The target is a DUF448 domain-containing protein from Campylobacteraceae, possibly one domain of the full protein. Its binding site spans strands, helices and connecting loops, and mixes hydrophobic side chains with many lysines and arginines.

Target sequence: MGKFLQIRSCVVCKNKFEQKKLLRFRIKNHKINKEDLTGRSFYICSDCIKKEEKILKKAVSKFVRISSLDELKGD

Starting nanobody binder: EVQLVESGGGVVQPGGSLRLSCAASGFTFSSSIMYWYRQAAGIERELIASIAGTLFTRYVDSVKGRFTISRDNSENTMYLQMNSLRAEDTGLYYCAAQKELGEYDFNEKYVDYWGQGTLVTVSS

Predicted structure:
């Protein structure tokens, strides 16, 4: 018998999925946390991750400061 | 069968540029997380850049501002534009893929598929 399935909502489409089928982002101080595995999370499903950048930015902006995404891109 | 085929490597002088390509087949490219890794002689392979979907790119500090990862889902191809190349950028550059979404982090244990690598040599 496997582990209990964890179900989460995609922040873009609001549909529910098994957590392992979602891309998980961890948040600390309105930035994506890459230092450790702590902090609140939001999730994006495979259908939504490939949507237009402006759609994704709108959906994630309530969780992270959009300018902090530029820190990951090396601006 | 899954294939990841890198191309675009070569010999270039310091300060020069190269553009690497990774042609992918055998899996759903558009929903995958794609990576570039590199390996210098005698050193463990290191992640240098990743891309998830259209918005989420990440770089290690040593390449930020010099390298740009991108993807073209219609061509099933990922790219790495490398500018301002330095001697320490010399190495074998690998394309890698993670087909299932999970943690968006710098951990190669989530990589499902690896390419064979393309050699980049930066020398005067």

All structures and binding outcomes here are computed, not measured, and may be mistaken. Each variant is compared with the parent sequence, the best design up to that point. Substitutions always refer to the binder.

Problem: In CDR2, Ala52 only grazes target Leu23 and Ile49. What does p.Ala52Thr do?

Solution: The variant is predicted to bind far worse, and Ala52 stays. No reliable pose emerges, so it is only an inference that the branched threonine lacks room.

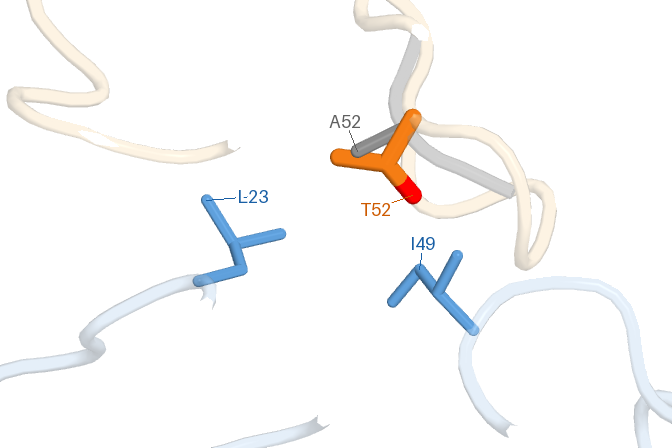
The p.Ala52Thr variant is laid onto the parent's pose near target Leu23 and Ile49, with the old side chain gray, the new one orange and target residues blue. Here and below, any dashes link polar atoms that lie close in one sampled model; the text counts only contacts that most of the models share.

Problem: Two CDR2 substitutions come together, p.Phe56Ile and p.Arg58Trp. Phe56 lies against target Phe25, Ile32, Ile44 and Ile49, and Arg58 against target Lys34 and Leu72. How does the pair fare?

Solution: It is computed to be unfavorable and is dropped. The model cannot place this binder with confidence. Removing a ring from a hydrophobic patch may be costly, but neither substitution can be blamed alone.

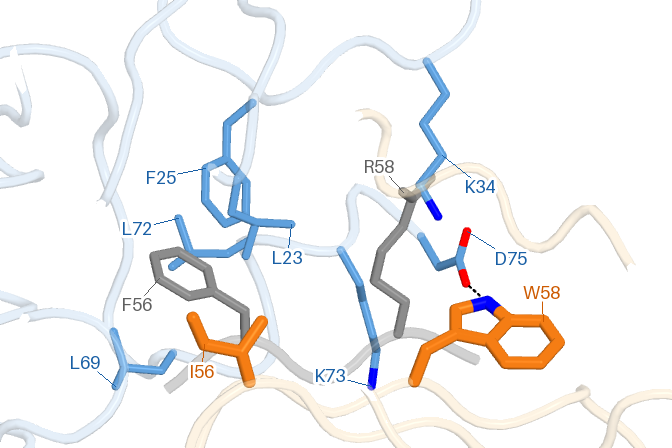
Substitutions p.Phe56Ile and p.Arg58Trp appear with target Phe25, Lys34, Leu69 and Leu72.

Problem: Thr57 in CDR2 makes only faint contact with target Leu72 and Lys73. What follows from p.Thr57Ile?

Solution: This variant is predicted to bind far better and becomes the parent sequence. Ile57 rests against target Lys73. A nonpolar side chain may suit the surroundings of lysine's hydrocarbon stem, though one contact hardly explains so large a gain.

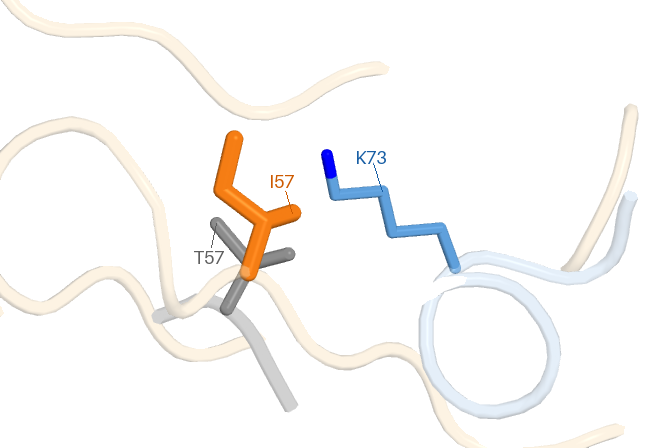
Substitution p.Thr57Ile is shown beside target Lys73.

Problem: The binder's Phe56 now contacts target Phe25, Ile44, Ile49 and Leu69. What is the effect of p.Phe56Ser?

Solution: It is expected to hurt greatly, so Phe56 remains. There is no trustworthy pose, but a small polar serine would probably leave this hydrophobic patch unfilled.

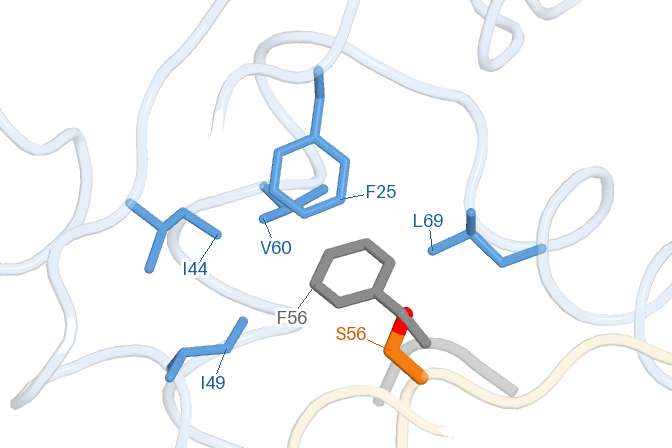
The p.Phe56Ser variant is laid onto the parent's pose among target Phe25, Ile44, Ile49 and Leu69.

Problem: Thr54 in CDR2 hydrogen-bonds to the backbone of target Lys51 and Glu53, and leans on the latter. How does p.Thr54Phe compare?

Solution: By the model, the variant is less likely to bind, and it is set aside. Phe54 merely brushes target Ile49, Lys50, Lys51 and Glu53. The ring apparently offers little in exchange for the hydroxyl's hydrogen bonds.

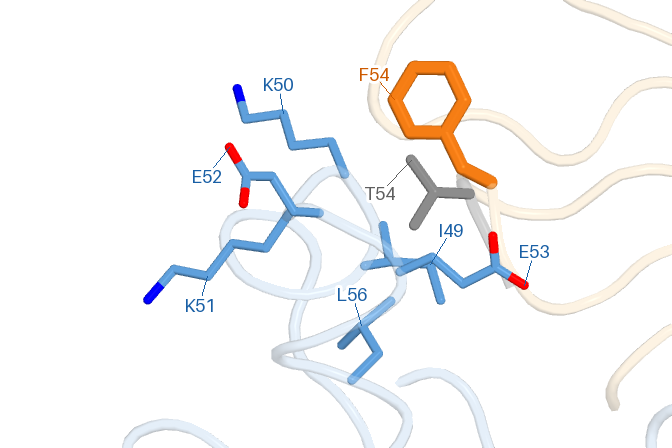
Substitution p.Thr54Phe appears with target Ile49, Lys50, Lys51 and Glu53.

Problem: In CDR1, Ser31 sits against target Ser46. What happens with p.Ser31Leu?

Solution: Predicted binding is worse, and Ser31 stays. Leu31 still meets target Ser46, while the binder's Leu101 loses contact with target Leu22. Extra bulk at this small polar contact may shift the nearby CDR3.

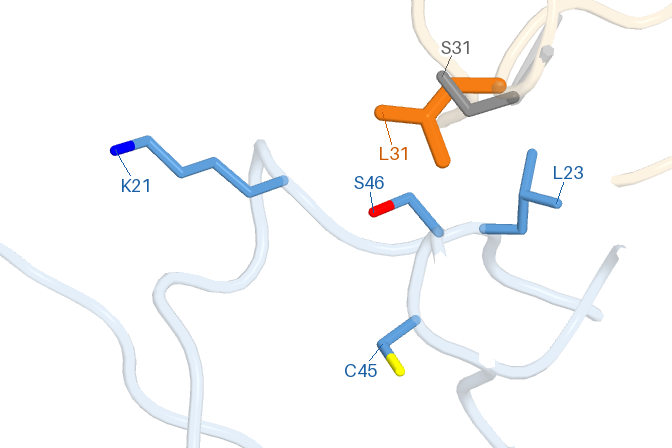
For p.Ser31Leu, the parent is laid onto the new pose near target Lys21, Leu23, Cys45 and Ser46.

Problem: One variant combines p.Arg58Tyr in CDR2 with p.Phe106Leu in CDR3. Arg58 touches target Leu72 and the likewise positive Lys34, while Phe106 has no steady partner. What is the result?

Solution: The pair is computed to be favorable, and both enter the parent sequence. Tyr58 and Leu106 each contact target Lys34, and Leu106 also forms a backbone-to-backbone hydrogen bond with it. Binder Asp105 gains target Leu37, while binder Ile33 loses target Leu23. Relief of charge repulsion and the new bond may both contribute, and this variant cannot separate them.

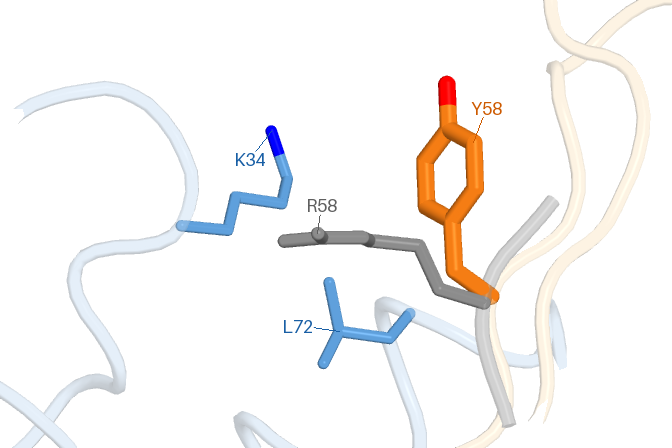
Substitution p.Arg58Tyr is shown with target Lys34 and Leu72.

Problem: Asp105 in CDR3 now rests on target Leu37. What does p.Asp105Ser change?

Solution: It is expected to help and is carried forward. Ser105 hydrogen-bonds to the backbone of target Lys34. Binder Tyr110 takes up the contact with target Leu37, and binder Ile33 regains target Leu23. A small hydroxyl group probably fits here better than a carboxylate beside a leucine.

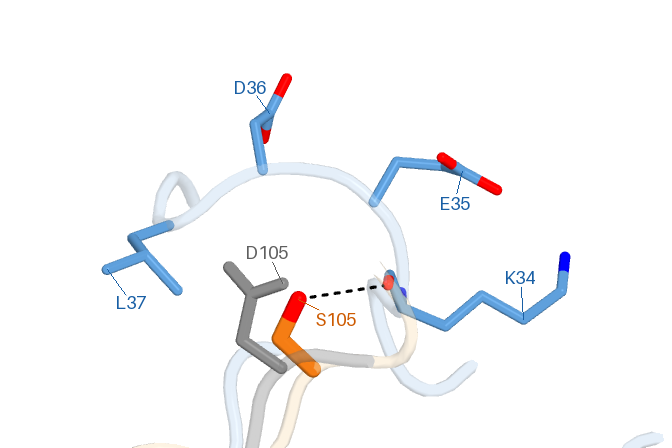
Substitution p.Asp105Ser appears along target Lys34, Glu35, Asp36 and Leu37.

Problem: Leu55 in CDR2 sits among the target's helical residues Glu53, Leu56, Lys57, Val60 and Leu69. How does p.Leu55Val fare?

Solution: The variant is predicted to bind far worse and is discarded. Val55 keeps the first three contacts but misses target Val60 and Leu69, and binder Thr54 loses its hydrogen bond to target Glu53. Valine seems too short to fill the pocket.

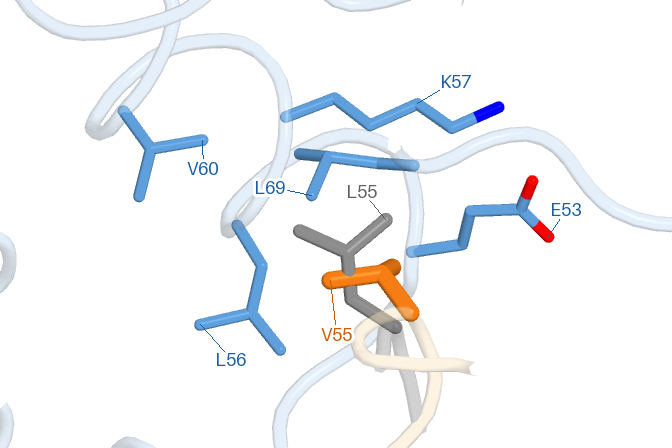
Substitution p.Leu55Val is shown among target Glu53, Leu56, Lys57, Val60 and Leu69.

Problem: Tyr104 in CDR3 shares a backbone hydrogen bond with target Arg24 and covers target Phe25 and Ile32. What comes of p.Tyr104Ile?

Solution: The model finds binding much less likely, so Tyr104 stays. Ile104 scarcely reaches target Leu23 and Phe25. The backbone bond disappears, as does the bond from binder Ser105 to target Lys34. The aromatic ring may hold this stretch of CDR3 against the target's strand.

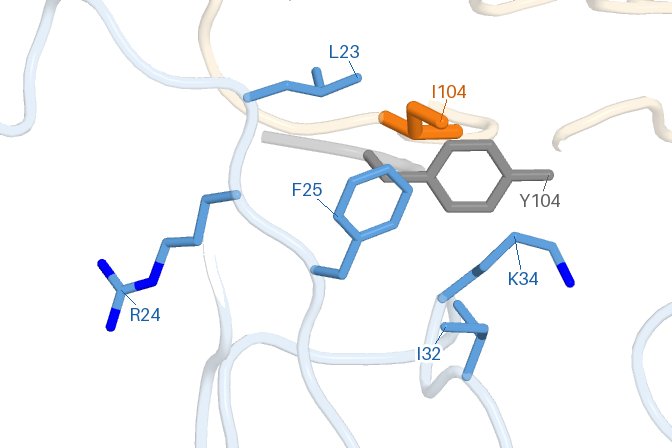
Substitution p.Tyr104Ile appears with target Leu23, Arg24, Phe25 and Ile32.

Problem: The same Tyr104, bonded to target Arg24 and touching target Phe25 and Ile32, undergoes p.Tyr104Trp. What happens?

Solution: Predicted binding is about the same, and the parent sequence is unchanged. Trp104 preserves those interactions and adds target Leu72, although binder Ser105 loses its bond to target Lys34. A second large aromatic seems able to do the same job.

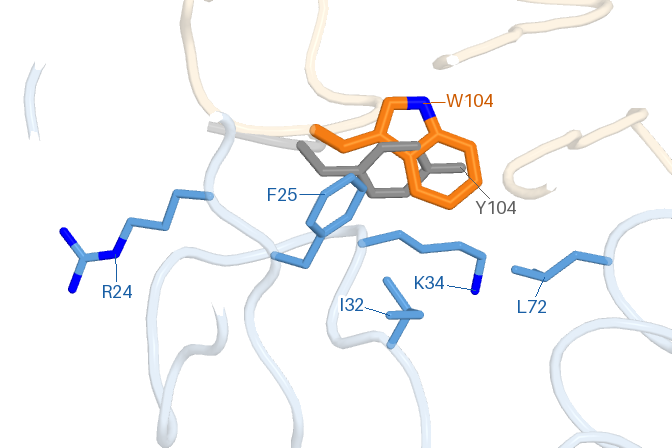
Substitution p.Tyr104Trp is shown with target Arg24, Phe25, Ile32 and Leu72.

Problem: In CDR2, p.Gly53Tyr accompanies p.Phe56Thr. Gly53 just skims target Ile49, and Phe56 contacts target Phe25, Ile44, Ile49 and Leu69. How does this variant compare?

Solution: It is computed to be strongly unfavorable, yields no dependable pose and is dropped. Losing the Phe56 ring could suffice, as p.Phe56Ser suggests, but the share of Tyr53 is unknown.

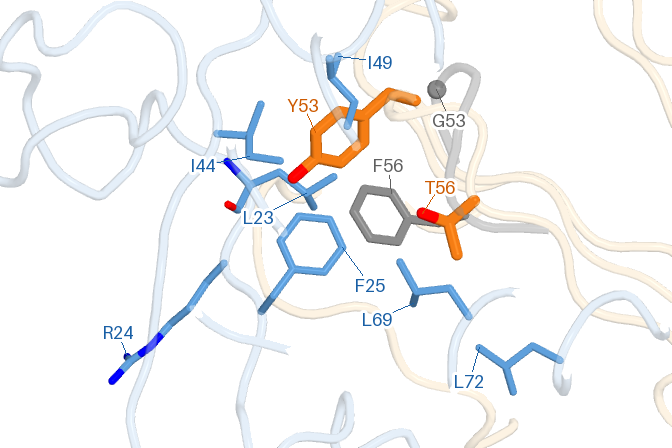
The variant with p.Gly53Tyr and p.Phe56Thr is laid onto the parent's pose near target Phe25, Ile44, Ile49 and Leu69.

Problem: Binder Gly53, with its marginal contact to target Ile49, now changes alone. What does p.Gly53Asp do?

Solution: Far worse binding is predicted, and glycine stays. Asp53 presses on target Ile49 and Lys50, but binder Ser30 and Ser31 lose their contacts, and binder Thr54 loses its bond to target Glu53. A side chain here may displace its neighbors or disfavor a turn that glycine permits.

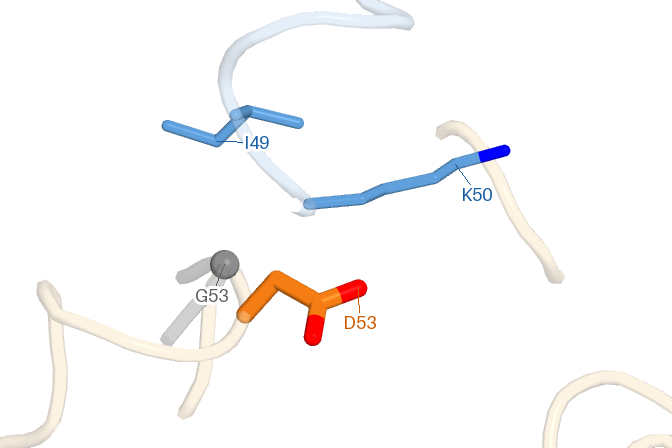
Substitution p.Gly53Asp appears beside target Ile49 and Lys50.

Problem: Glu103 in CDR3 forms salt bridges with target Arg24 and Arg26 and also touches target Leu37. What follows from p.Glu103Gly?

Solution: The substitution is expected to hurt and is not kept. Gly103 hardly contacts either arginine, so the likely cost is the lost charge pairing.

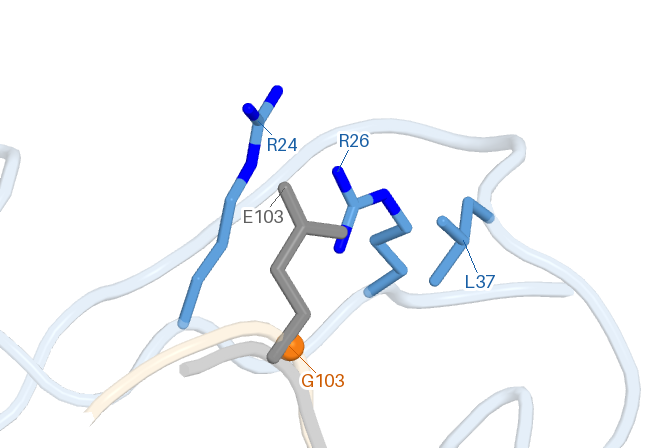
Substitution p.Glu103Gly is shown with target Arg24, Arg26 and Leu37.

Problem: The binder's Ile57 lies against target Lys73. How does p.Ile57Leu fare?

Solution: It is computed to be roughly neutral, and Ile57 remains. Leu57 only grazes target Leu72 and Lys73, which suggests that nonpolar character matters more here than that particular contact.

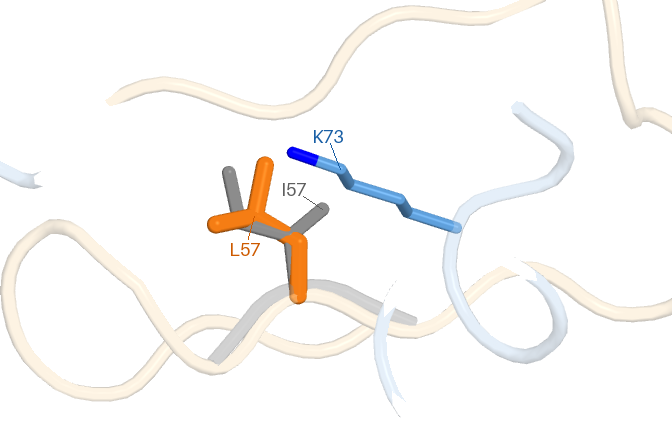
Substitution p.Ile57Leu appears next to target Lys73.

Problem: Leu106 in CDR3 contacts target Lys34, and their backbones share a hydrogen bond. What is the effect of p.Leu106Glu?

Solution: This variant is less likely to bind, by the model, so Leu106 stays. Glu106 keeps the backbone bond and gains a salt bridge to target Lys34, but it also comes close to target Glu35. Repulsion there, together with the cost of shedding water, may outweigh the new pairing.

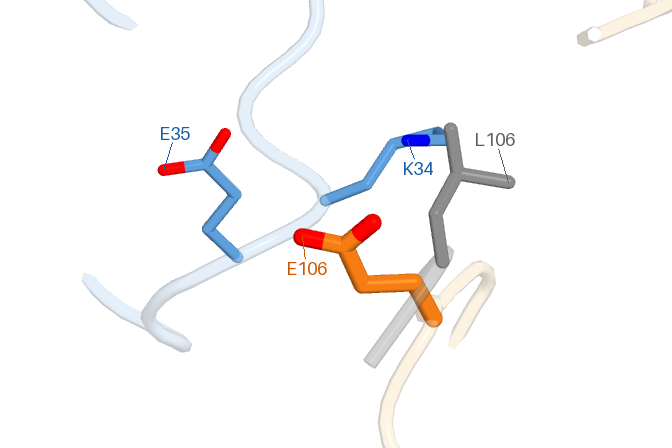
Substitution p.Leu106Glu is shown with target Lys34 and Glu35.

Problem: Binder Tyr104 bonds to the backbone of target Arg24 and rests on target Phe25 and Ile32. What does p.Tyr104Thr bring?

Solution: The variant is predicted to bind worse and is set aside. Thr104 keeps the backbone bond, adds hydrogen bonds to target Arg24 and Lys34, and touches target Leu23 and Phe25 but not Ile32. These bonds may partly offset the missing ring, which would explain a smaller penalty than with isoleucine.

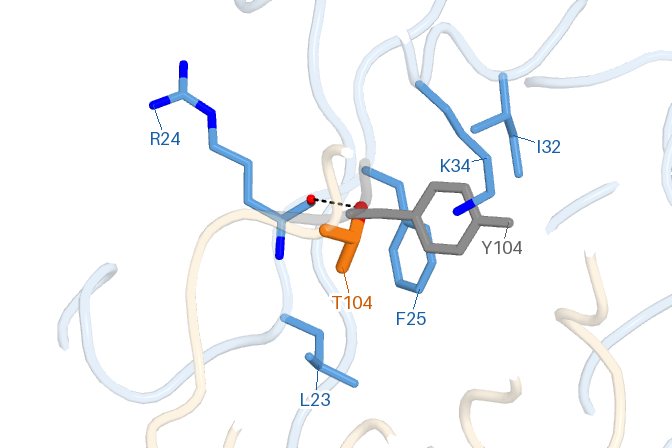
Substitution p.Tyr104Thr appears with target Leu23, Arg24, Phe25, Ile32 and Lys34.

Problem: Binder Leu55 occupies the pocket formed by target Glu53, Leu56, Lys57, Val60 and Leu69. What happens with p.Leu55Phe?

Solution: It is expected to hurt badly, and leucine is retained. Phe55 gains target Leu72 and Lys73 but loses Val60. Binder Thr54 lets go of target Glu53, and binder Phe56 trades target Leu69 for Val60. The ring appears to rearrange the loop, so with the valine result this points to a pocket selective for shape.

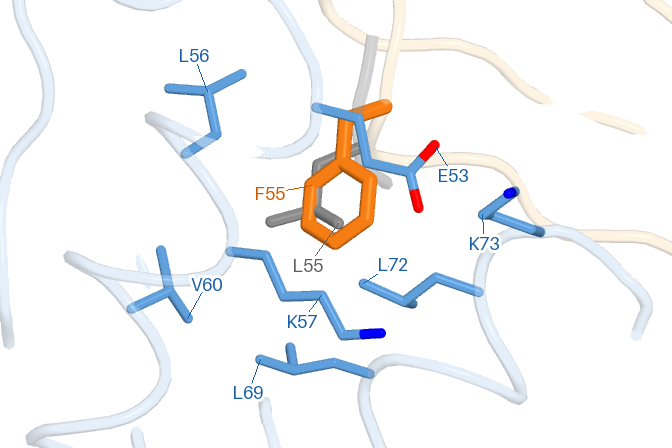
Substitution p.Leu55Phe is shown among target Glu53, Leu56, Lys57, Val60, Leu69, Leu72 and Lys73.

Problem: In the current parent sequence, Tyr58 has only slight contact with target Leu72. What does the reversion p.Tyr58Arg do?

Solution: It is computed to be highly unfavorable, so Tyr58 stays. Arg58 contacts target Leu72 but brings positive charge near target Lys34. Binder Ser30 loses target Lys50, and binder Thr54 loses target Glu53. With position 58 now isolated, tyrosine's advantage seems to lie mainly in avoiding repulsion.

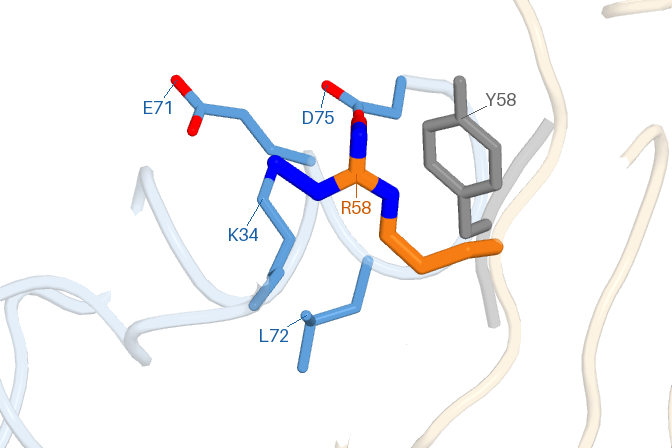
Substitution p.Tyr58Arg appears with target Lys34, Glu71, Leu72 and Asp75.

The best design overall carries p.Thr57Ile, p.Arg58Tyr, p.Asp105Ser and p.Phe106Leu. It is predicted to bind far better than the start, with a confidently modelled interface.

Final sequence: EVQLVESGGGVVQPGGSLRLSCAASGFTFSSSIMYWYRQAAGIERELIASIAGTLFIYYVDSVKGRFTISRDNSENTMYLQMNSLRAEDTGLYYCAAQKELGEYSLNEKYVDYWGQGTLVTVSS

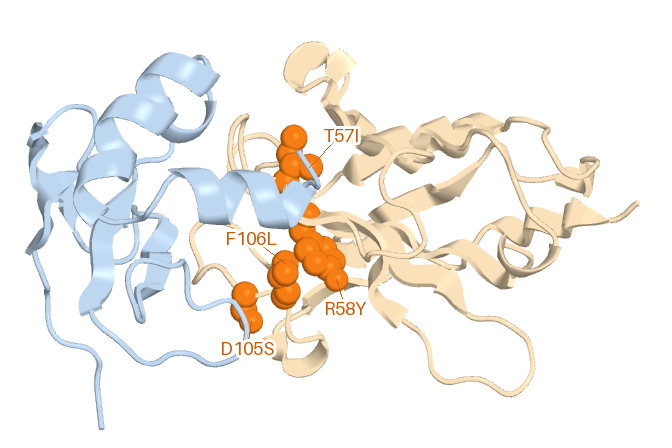
The whole final complex shows the target in pale blue and the binder in pale orange, with side chains that differ from the start as orange spheres.

The predictions favor an interface carried by CDR2 and CDR3. In CDR2, they favor leucine at 55 for the helical pocket, phenylalanine at 56 for the patch around target Phe25 and Ile44, and isoleucine or leucine at 57. They also prefer a hydrogen-bonding threonine at 54 and a neutral tyrosine at 58. Nearby, binder Tyr59 and framework Lys64 bond to the target backbone, though no variant tests them.

In CDR3, the predictions favor glutamate at 103 facing target Arg24 and Arg26, and tyrosine or tryptophan at 104. Serine at 105 and leucine at 106 follow the backbone of target Lys34, although leucine's advantage over phenylalanine is never isolated.

The model disfavors larger side chains at binder positions 31, 52, 53 and 54, a shorter or bulkier one at 55, and loss of the ring at 56 or 104. Charges need to suit all their neighbors: arginine at 58 meets target Lys34, and glutamate at 106 gains its salt bridge only by approaching target Glu35.